# Predicted determinants of binding at the tryptophan face of a UBC core domain

## The site and the starting design

A helical tryptophan is the most distinctive residue of this site, on a UBC core domain-containing protein from an Acidobacteriota bacterium. The UBC core is the fold of ubiquitin-conjugating enzymes. All structures and binding effects below were computed; none was measured.

Target sequence: MQQDQFVRSRFPHFRRTTNRGDRIKWRGTLQPSPRSDLYDVEIAYEIPCRPHIQVVTPRLTTWGDLKRQPHTFRDGSLCVHQAHEWHGNKLIAETIIPWTCLWLAFYETWLETGCWLGEGTHPDLPEHSPFGEIVGAAA

Starting binder, an 85-residue minibinder: SRREAFLAALDAKAREAARLSADDPDFDRVVEEIRALMAEEGYRELPLTEPAPRFSRSEDFVMVAFPSPDPEDPIIFINLGRRPR

Predicted structure:
Amino acid sequence: MQQDQFVRSRFPHFRRTTNRGDRIKWRGTLQPSPRSDLYDVEIAYEIPCRPHIQVVTPRLTTWGDLKRQPHTFRDGSLCVHQAHEWHGNKLIAETIIPWTCLWLAFYETWLETGCWLGEGTHPDLPEHSPFGEIVGAAA
Amino acid sequence: SRREAFLAALDAKAREAARLSADDPDFDRVVEEIRALMAEEGYRELPLTEPAPRFSRSEDFVMVAFPSPDPEDPIIFINLGRRPR
Repeated sequence: MQQDQFVRSRFPHFRRTTNRGDRIKWRGTLQPSPRSDLYDVEIAYEIPCRPHIQVVTPRLTTWGDLKRQPHTFRDGSLCVHQAHEWHGNKLIAETIIPWTCLWLAFYETWLETGCWLGEGTHPDLPEHSPFGEIVGAAA
Repeated sequence: SRREAFLAALDAKAREAARLSADDPDFDRVVEEIRALMAEEGYRELPLTEPAPRFSRSEDFVMVAFPSPDPEDPIIFINLGRRPR
């Protein structure tokens, strides 16, 4: 799979960092809307693991007294898909990157309202994180 | 600056689109105006309306990505989803 070629072609401002031949990282900035914050994100990919997504800056915050954001793993990485929705034959540039930006859009609305406007429940991905929970869902 | 004026114009059109229902004929016009404004500034459209994962989907969201030709600029996403009634 030529993931890096498509990431650089689609998002030329994303930069590859490679520590070893078996792991690829990309770093780039996302802005979910013209009025949104700028988010510096890192995406790590190592076959056969699923992509790991981290917001480097800004430090993400929570609504009210909640301990963490919805759709995150315990290490703070983002949960942008259910386990069966992504396979290594999909292009990160056409899936993970736009899905991360969508997550950030929902996060910004959630910070203002306490309501997560996306569908579904937290995925169960224990190998990348102990577990994700929905936080701040409306009653 | 030129970038500030562009972002202000883009924001004004995005707000106009947000006031319209997705089936209003004016919605399609405003979307095309957004596309034209972005193209004039050198952005290219990346259609990201393909199915998103279940918990990242909303019937109120259609998002279009516009990667900047300048590698130091961020990607601009525009939410073109239906407004809640």

The tryptophan is Trp99 of the target. Around it lie the target's Pro98, Leu102 and Phe106, with Glu85 and Gln82 to one side and Arg10, Phe11 and His13 at another edge. In the starting model, binder Pro53 rested on Trp99, while binder Phe61 met Leu102 and Phe106. Each design below was compared with the best design so far.

## The binder loop at Trp99 and Glu85

The first design carried T49S + A52P + R54S + F55L. Thr49 had no lasting target contact, and Ala52 only grazed Trp99 and Leu102. Arg54 made a backbone hydrogen bond to Glu85, and Phe55 lay against His71, Val80, His81 and Gln82. The design outperformed the start in silico and became the best design so far. The binder shifted, and Leu55 now met Val80, Trp99, Leu102, Trp103 and Phe106. Pro52 touched His81, Glu85 and Trp99, while Ser54 hydrogen-bonded to Glu85 and the backbone of Gln82. The added nonpolar and polar contacts plausibly helped together; no single mutation can be credited.

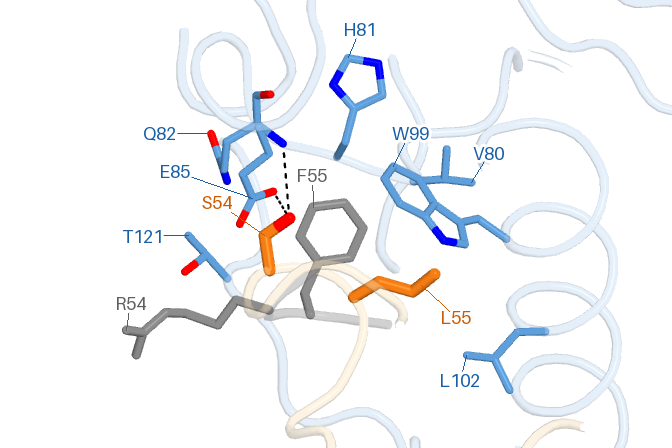
Close-up of F55L and R54S near target Gln82, Glu85, Trp99 and Leu102, with old side chains gray, new ones orange and target residues blue. Dashes in these pictures mark polar contacts in a single prediction; the text follows the consensus of the predictions, so the two can differ.

The next design combined P53F + L55I + I78M + N79Y. Pro53 lightly touched Glu85, and Leu55 filled the nonpolar site just described. Ile78 brushed Pro32, and Asn79 hydrogen-bonded to the backbone of Pro32 while touching Leu102 and Ala105. This was a far poorer predicted binder and was set aside. The model gave no reliable placement, so new contacts cannot be described or the loss assigned to one mutation.

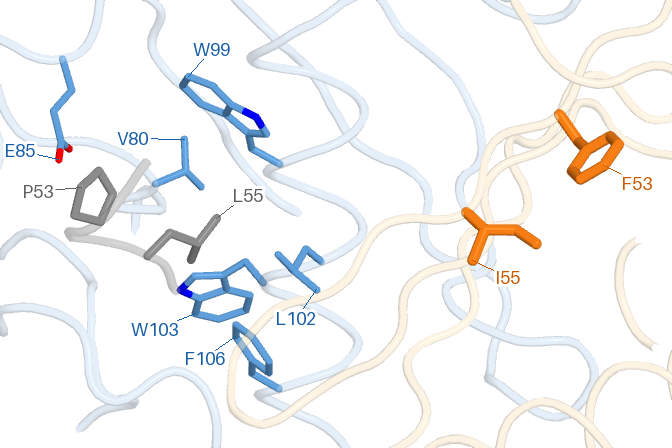
Close-up of L55I and P53F laid onto the earlier pose, near target Val80, Glu85, Trp99 and Leu102.

## The Phe11 edge and the neighboring loop

P74L + I75P came next. Pro74 made slight contact with His13, and Ile75 lay against Phe11 and His13. Predicted affinity increased, and the pair was carried forward. Leu74 now met both His13 and Thr29, while Pro75 kept its predecessor's two contacts. Leucine's larger nonpolar side chain may have helped, though the mutations were not separated.

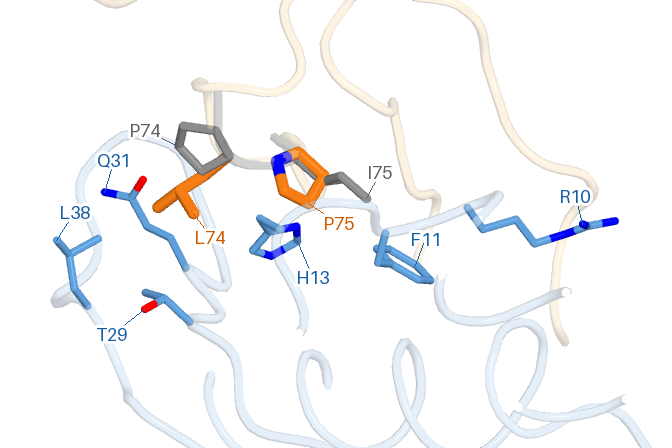
Close-up of I75P and P74L near target Phe11, His13 and Thr29.

P51E + L55F altered two loop residues. Pro51 touched Leu102; Leu55 occupied the site formed by Val80, Trp99, Leu102, Trp103 and Phe106. The design was predicted to diminish binding greatly and was dropped. Its pose was too uncertain to yield contacts. A charged glutamate would be expected to suit nonpolar Leu102 poorly, but the part played by phenylalanine remains unknown.

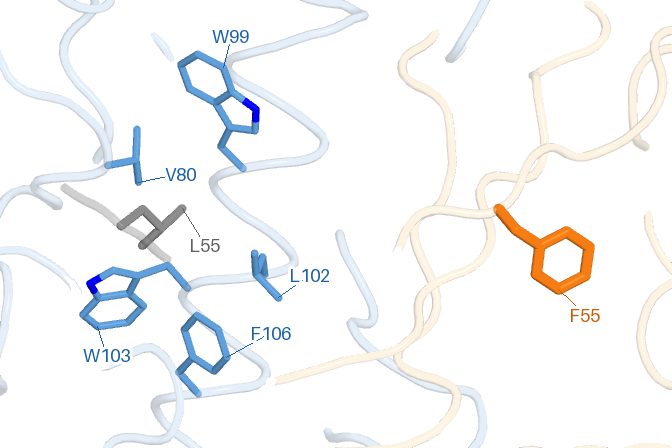
Close-up of L55F laid onto the earlier pose, near target Val80, Trp99, Leu102 and Phe106.

In L46H + S49F, the original Leu46 lay against Arg10 and Phe11, and Ser49 made only light contact with Glu94, Thr95 and Trp99. The paired design greatly underperformed the best design so far in silico and was not kept. Again the model could not settle on a placement. Histidine is more polar than leucine, which may matter beside Phe11, but the pair leaves the cause open.

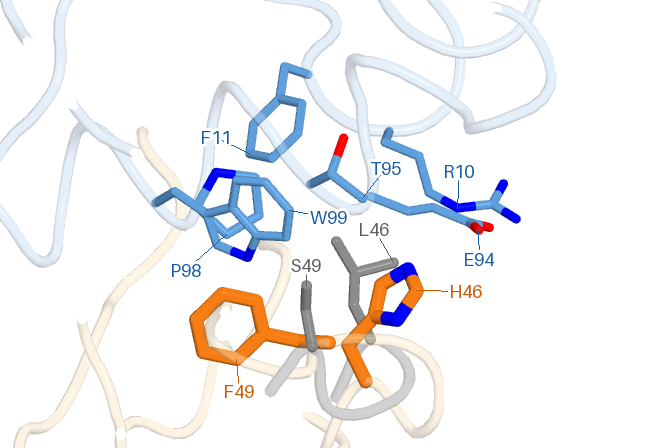
Close-up of S49F and L46H near target Arg10, Phe11, Glu94 and Trp99.

P67S was tested alone. Pro67 had only a marginal contact with Arg10. The mutation was predicted to boost binding by a large margin, and it was retained. Ser67 itself had no lasting target contact. Elsewhere, Pro47 met Arg10, and Asn79 regained its hydrogen bond to the Pro32 backbone and its contact with Leu102, while Phe77 lost Leu30 and Pro32. The gain belongs to this mutation, but the contacts at position 67 do not explain it.

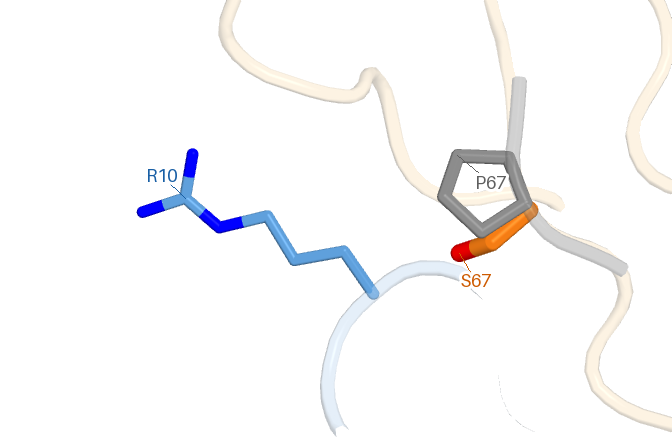
Close-up of P67S near target Arg10.

## The helix contact and the nonpolar center

D11P + L55A + F61L + L74H touched several regions. Asp11 formed a salt bridge with Arg35. Leu55 filled its nonpolar site and shared a backbone hydrogen bond with Glu119; Phe61 met Phe106 and Leu117, and Leu74 met His13 and Thr29. The design was a far poorer predicted binder, so the previous best stayed. Pro11 still touched Arg35, but without the salt bridge, and Ala55 kept only faint contacts. Leu61 met Leu102, while His74 touched His13, Thr29 and Leu38 and hydrogen-bonded to Gln31. Losing a charge pair and nonpolar surface may together have outweighed the new contacts.

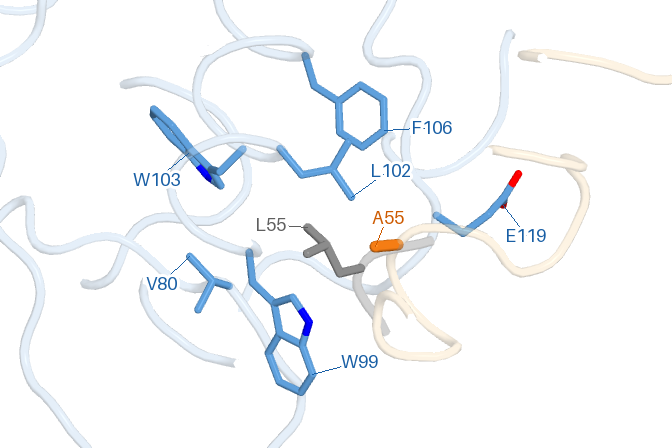
Close-up of L55A near target Val80, Trp99, Leu102, Phe106 and Glu119.

F61I + N79I replaced two strand residues. Phe61 lay against Phe106 and Leu117; Asn79 hydrogen-bonded to the Pro32 backbone and touched Leu102. Predicted affinity decreased sharply, and neither mutation was kept. No trustworthy pose emerged. Isoleucine lacks both phenylalanine's aromatic ring and asparagine's polar group, but this pair cannot show which loss mattered.

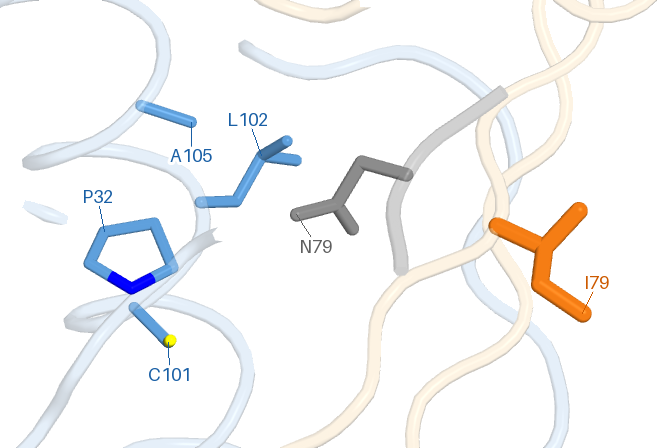
Close-up of N79I near target Pro32, Leu102 and Ala105.

## The Gln82 and Glu85 side

S49T + S54R followed. Ser49 made backbone hydrogen bonds to Glu94 and Trp99; Ser54 bonded to Glu85 and the Gln82 backbone. The design was predicted to diminish binding strongly and was rejected. Thr49 kept both backbone bonds and added contacts with Thr95 and Trp99. Arg54 lay against Cys79, His81 and Gln82 but lost serine's hydrogen bonds, a likely contributor given arginine's much greater size.

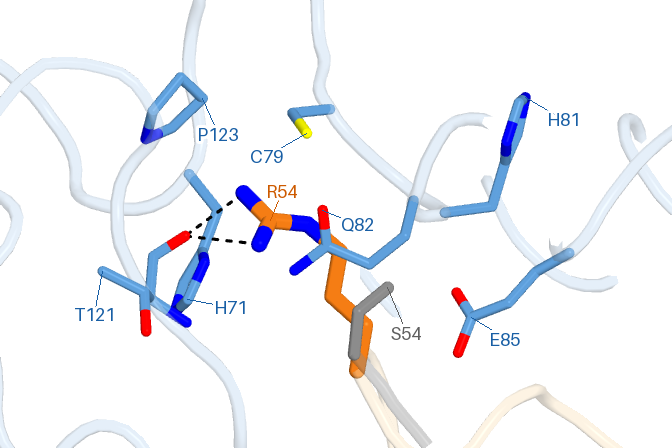
Close-up of S54R near target Cys79, His81, Gln82 and Glu85.

The design with E50I + L55P + E59S + N79F changed Glu50, whose backbone bonded to Trp99; Leu55, in its nonpolar site; Glu59, which had no lasting contact; and Asn79, bonded to the Pro32 backbone. In silico it fell far short of the best design so far, which was unchanged. The binder shifted. Ile50 only skimmed Trp99, Pro55 moved to His71 and Gln82, and Ser59 remained without contact. Phe79 touched Pro32, Leu102 and Ala105 but lost the hydrogen bond. Loss of leucine's nonpolar contacts may have contributed, alongside the other changes.

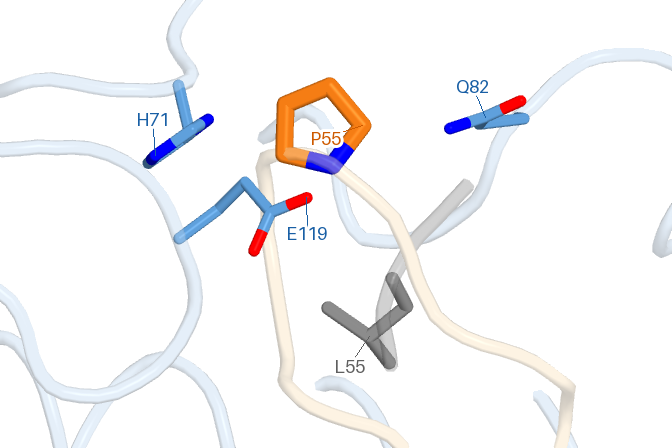
Close-up of L55P, with the old binder laid onto the new pose, near target His71, Gln82 and Glu119.

S49T + P51L + L55E revisited the loop. Ser49 held its backbone bonds to Glu94 and Trp99, Pro51 met Leu102, and Leu55 filled its nonpolar site. The result was a much poorer predicted binder, and it was abandoned. Thr49 touched Glu94 but lost both bonds, Leu51 made only light contacts, and Glu55 kept Val80 and the backbone bond to Glu119. A charged side chain is probably ill suited to this nonpolar site, though the three mutations came together.

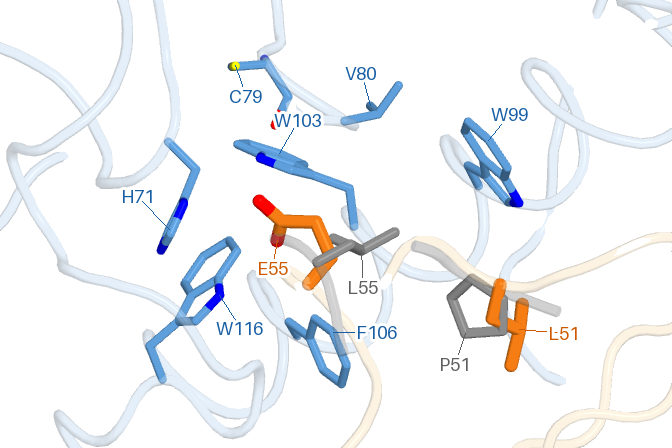
Close-up of L55E and P51L near target Val80, Trp99, Trp103 and Phe106.

## The strands and the Leu117 loop

E50G + R57G + I78L changed Glu50, whose backbone bonded to Trp99; Arg57, which grazed Glu119; and Ile78, which grazed Pro32. This design was a better predicted binder and became the best design so far. Gly50 preserved the backbone bond, Gly57 gained one with the backbone of Gly118, and Leu78 met Pro34. Arg82 also bonded to the Leu117 backbone. Since residue 50 bonds through its backbone, losing its side chain may cost little; the gain cannot be divided among the three.

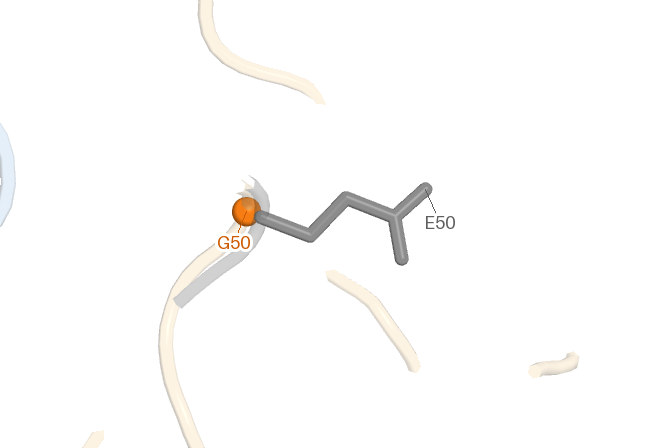
Close-up of E50G, with no target residue near enough to be drawn.

M63N + N79I was then tried. Met63 lay against Pro98 and Leu102, and Asn79 paired its Pro32 backbone bond with a Leu102 contact. Predicted affinity was essentially unchanged, so the mutations were not carried forward. Asn63 lost its target contacts, and Ile79 kept only Leu102. Phe61 exchanged Leu102 for Leu117, and Arg82 lost its bond. The contacts do not explain why these losses cost so little.

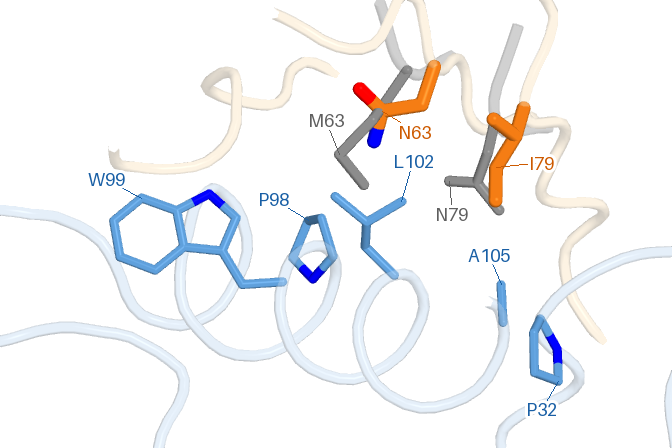
Close-up of N79I and M63N near target Pro32, Pro98 and Leu102.

E59R replaced a residue without lasting target contact. It performed about as well as the best design so far in silico, and Glu59 was retained. Arg59 hydrogen-bonded to the Leu117 backbone, while Arg82 lost its bond to that same residue. One polar contact apparently replaced another.

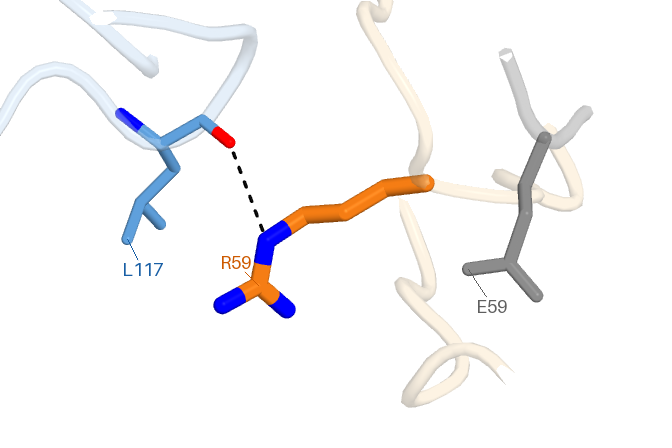
Close-up of E59R near target Leu117.

## The loop between Arg10 and Pro98

P47V changed a proline touching Arg10 and Glu94. Predicted binding was nearly level, so proline stayed. Val47 kept Glu94 but lost Arg10, suggesting that the Arg10 contact contributes little here.

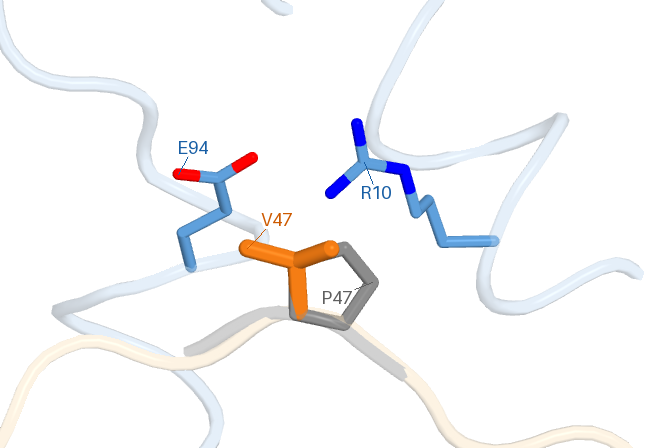
Close-up of P47V near target Arg10 and Glu94.

P52Y + L74S altered Pro52, which met His81, Glu85 and Trp99, and Leu74, which met His13 and Thr29. The pair was predicted to weaken binding greatly and was discarded. As the binder shifted, Tyr52 kept Trp99, added Pro98 and bonded to the Glu94 backbone. Ser74 bonded to the Thr29 backbone but lost His13. Gly50 and Pro51 lost their contacts with Trp99 and Leu102. Tyrosine's bulk may have displaced the loop, although serine's smaller, polar side chain could also have mattered.

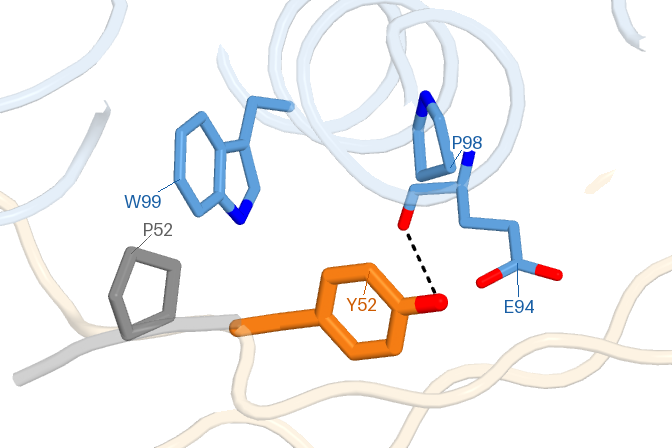
Close-up of P52Y, with the old binder laid onto the new pose, near target Glu94, Pro98 and Trp99.

L48I exchanged a leucine resting on Pro98. The outcome was roughly neutral in the predictions, and leucine remained. Ile48 kept the same contact, as might be expected from two nonpolar side chains of similar size.

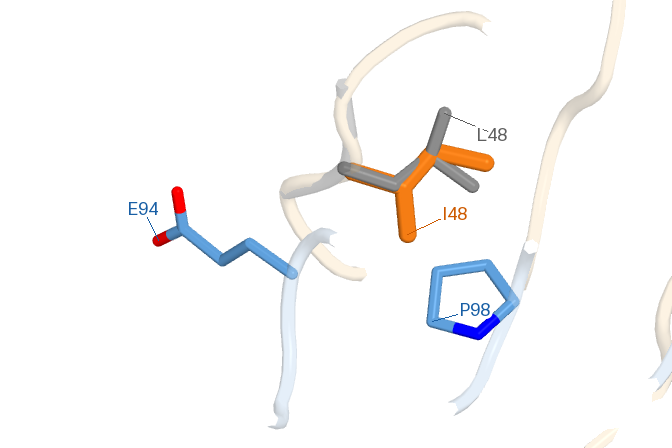
Close-up of L48I near target Glu94 and Pro98.

P47L + L48N + S49Y + S54K altered four loop residues. Pro47 touched Arg10 and Glu94, Leu48 met Pro98, Ser49 bonded to Glu94 and Trp99, and Ser54 bonded to Glu85 and Gln82. The design was a far poorer predicted binder and was not adopted. Leu47 and Asn48 had no lasting contacts, Tyr49 met Pro98 but lost both backbone bonds, and Lys54 kept only its backbone bond to Glu85. The combined loss of polar and nonpolar contacts may explain the result, without isolating a culprit.

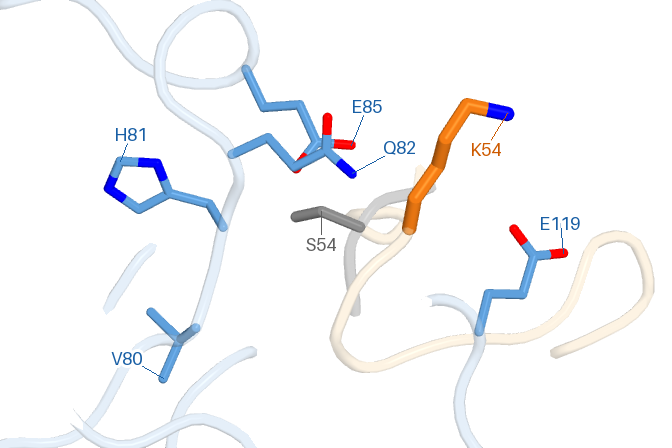
Close-up of S54K near target His81, Gln82 and Glu85.

## The complete interface

The best design overall was the one that introduced E50G + R57G + I78L on top of the earlier retained mutations. It was predicted to bind far better than the start.

Final binder sequence: SRREAFLAALDAKAREAARLSADDPDFDRVVEEIRALMAEEGYRELPLSGPPPSLSGSEDFVMVAFSSPDPEDLPIFLNLGRRPR

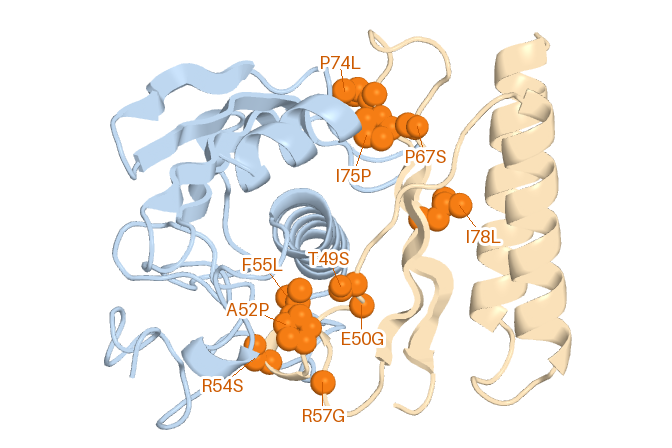
The whole final complex, with the target pale blue, the binder pale orange and side chains that differ from the start shown as orange spheres.

## What this target wants from a binder

The predictions favor a nonpolar center. Leucine at binder position 55 meets target Val80, Trp99, Leu102, Trp103 and Phe106; designs replacing it with isoleucine, phenylalanine, alanine, proline or glutamate all fared far worse, though always alongside other mutations. Phenylalanine at 61 supports this center, and both designs that replaced it did poorly, again in combination.

Beside the center, the predictions favor small serines at 49 and 54, which keep hydrogen bonds near Glu94, Trp99, Gln82 and Glu85. Bulky or charged replacements are best avoided, with the caution that none was tested alone. Proline at 52 suits His81, Glu85 and Trp99, and glycine at 50 can retain a backbone bond to Trp99.

At the outer edge, leucine at 74 suits His13 and Thr29, while aspartate at 11 offers a charge partner for Arg35; evidence for both comes from combined mutations. Serine at 67 has the clearest individual support, despite lacking a contact that explains it. Valine at 47, isoleucine at 48 and arginine at 59 were each tolerated alone, leaving some freedom there. Position 79 is less settled: isoleucine appeared in one design that failed to hold a confident placement and in another that was nearly neutral.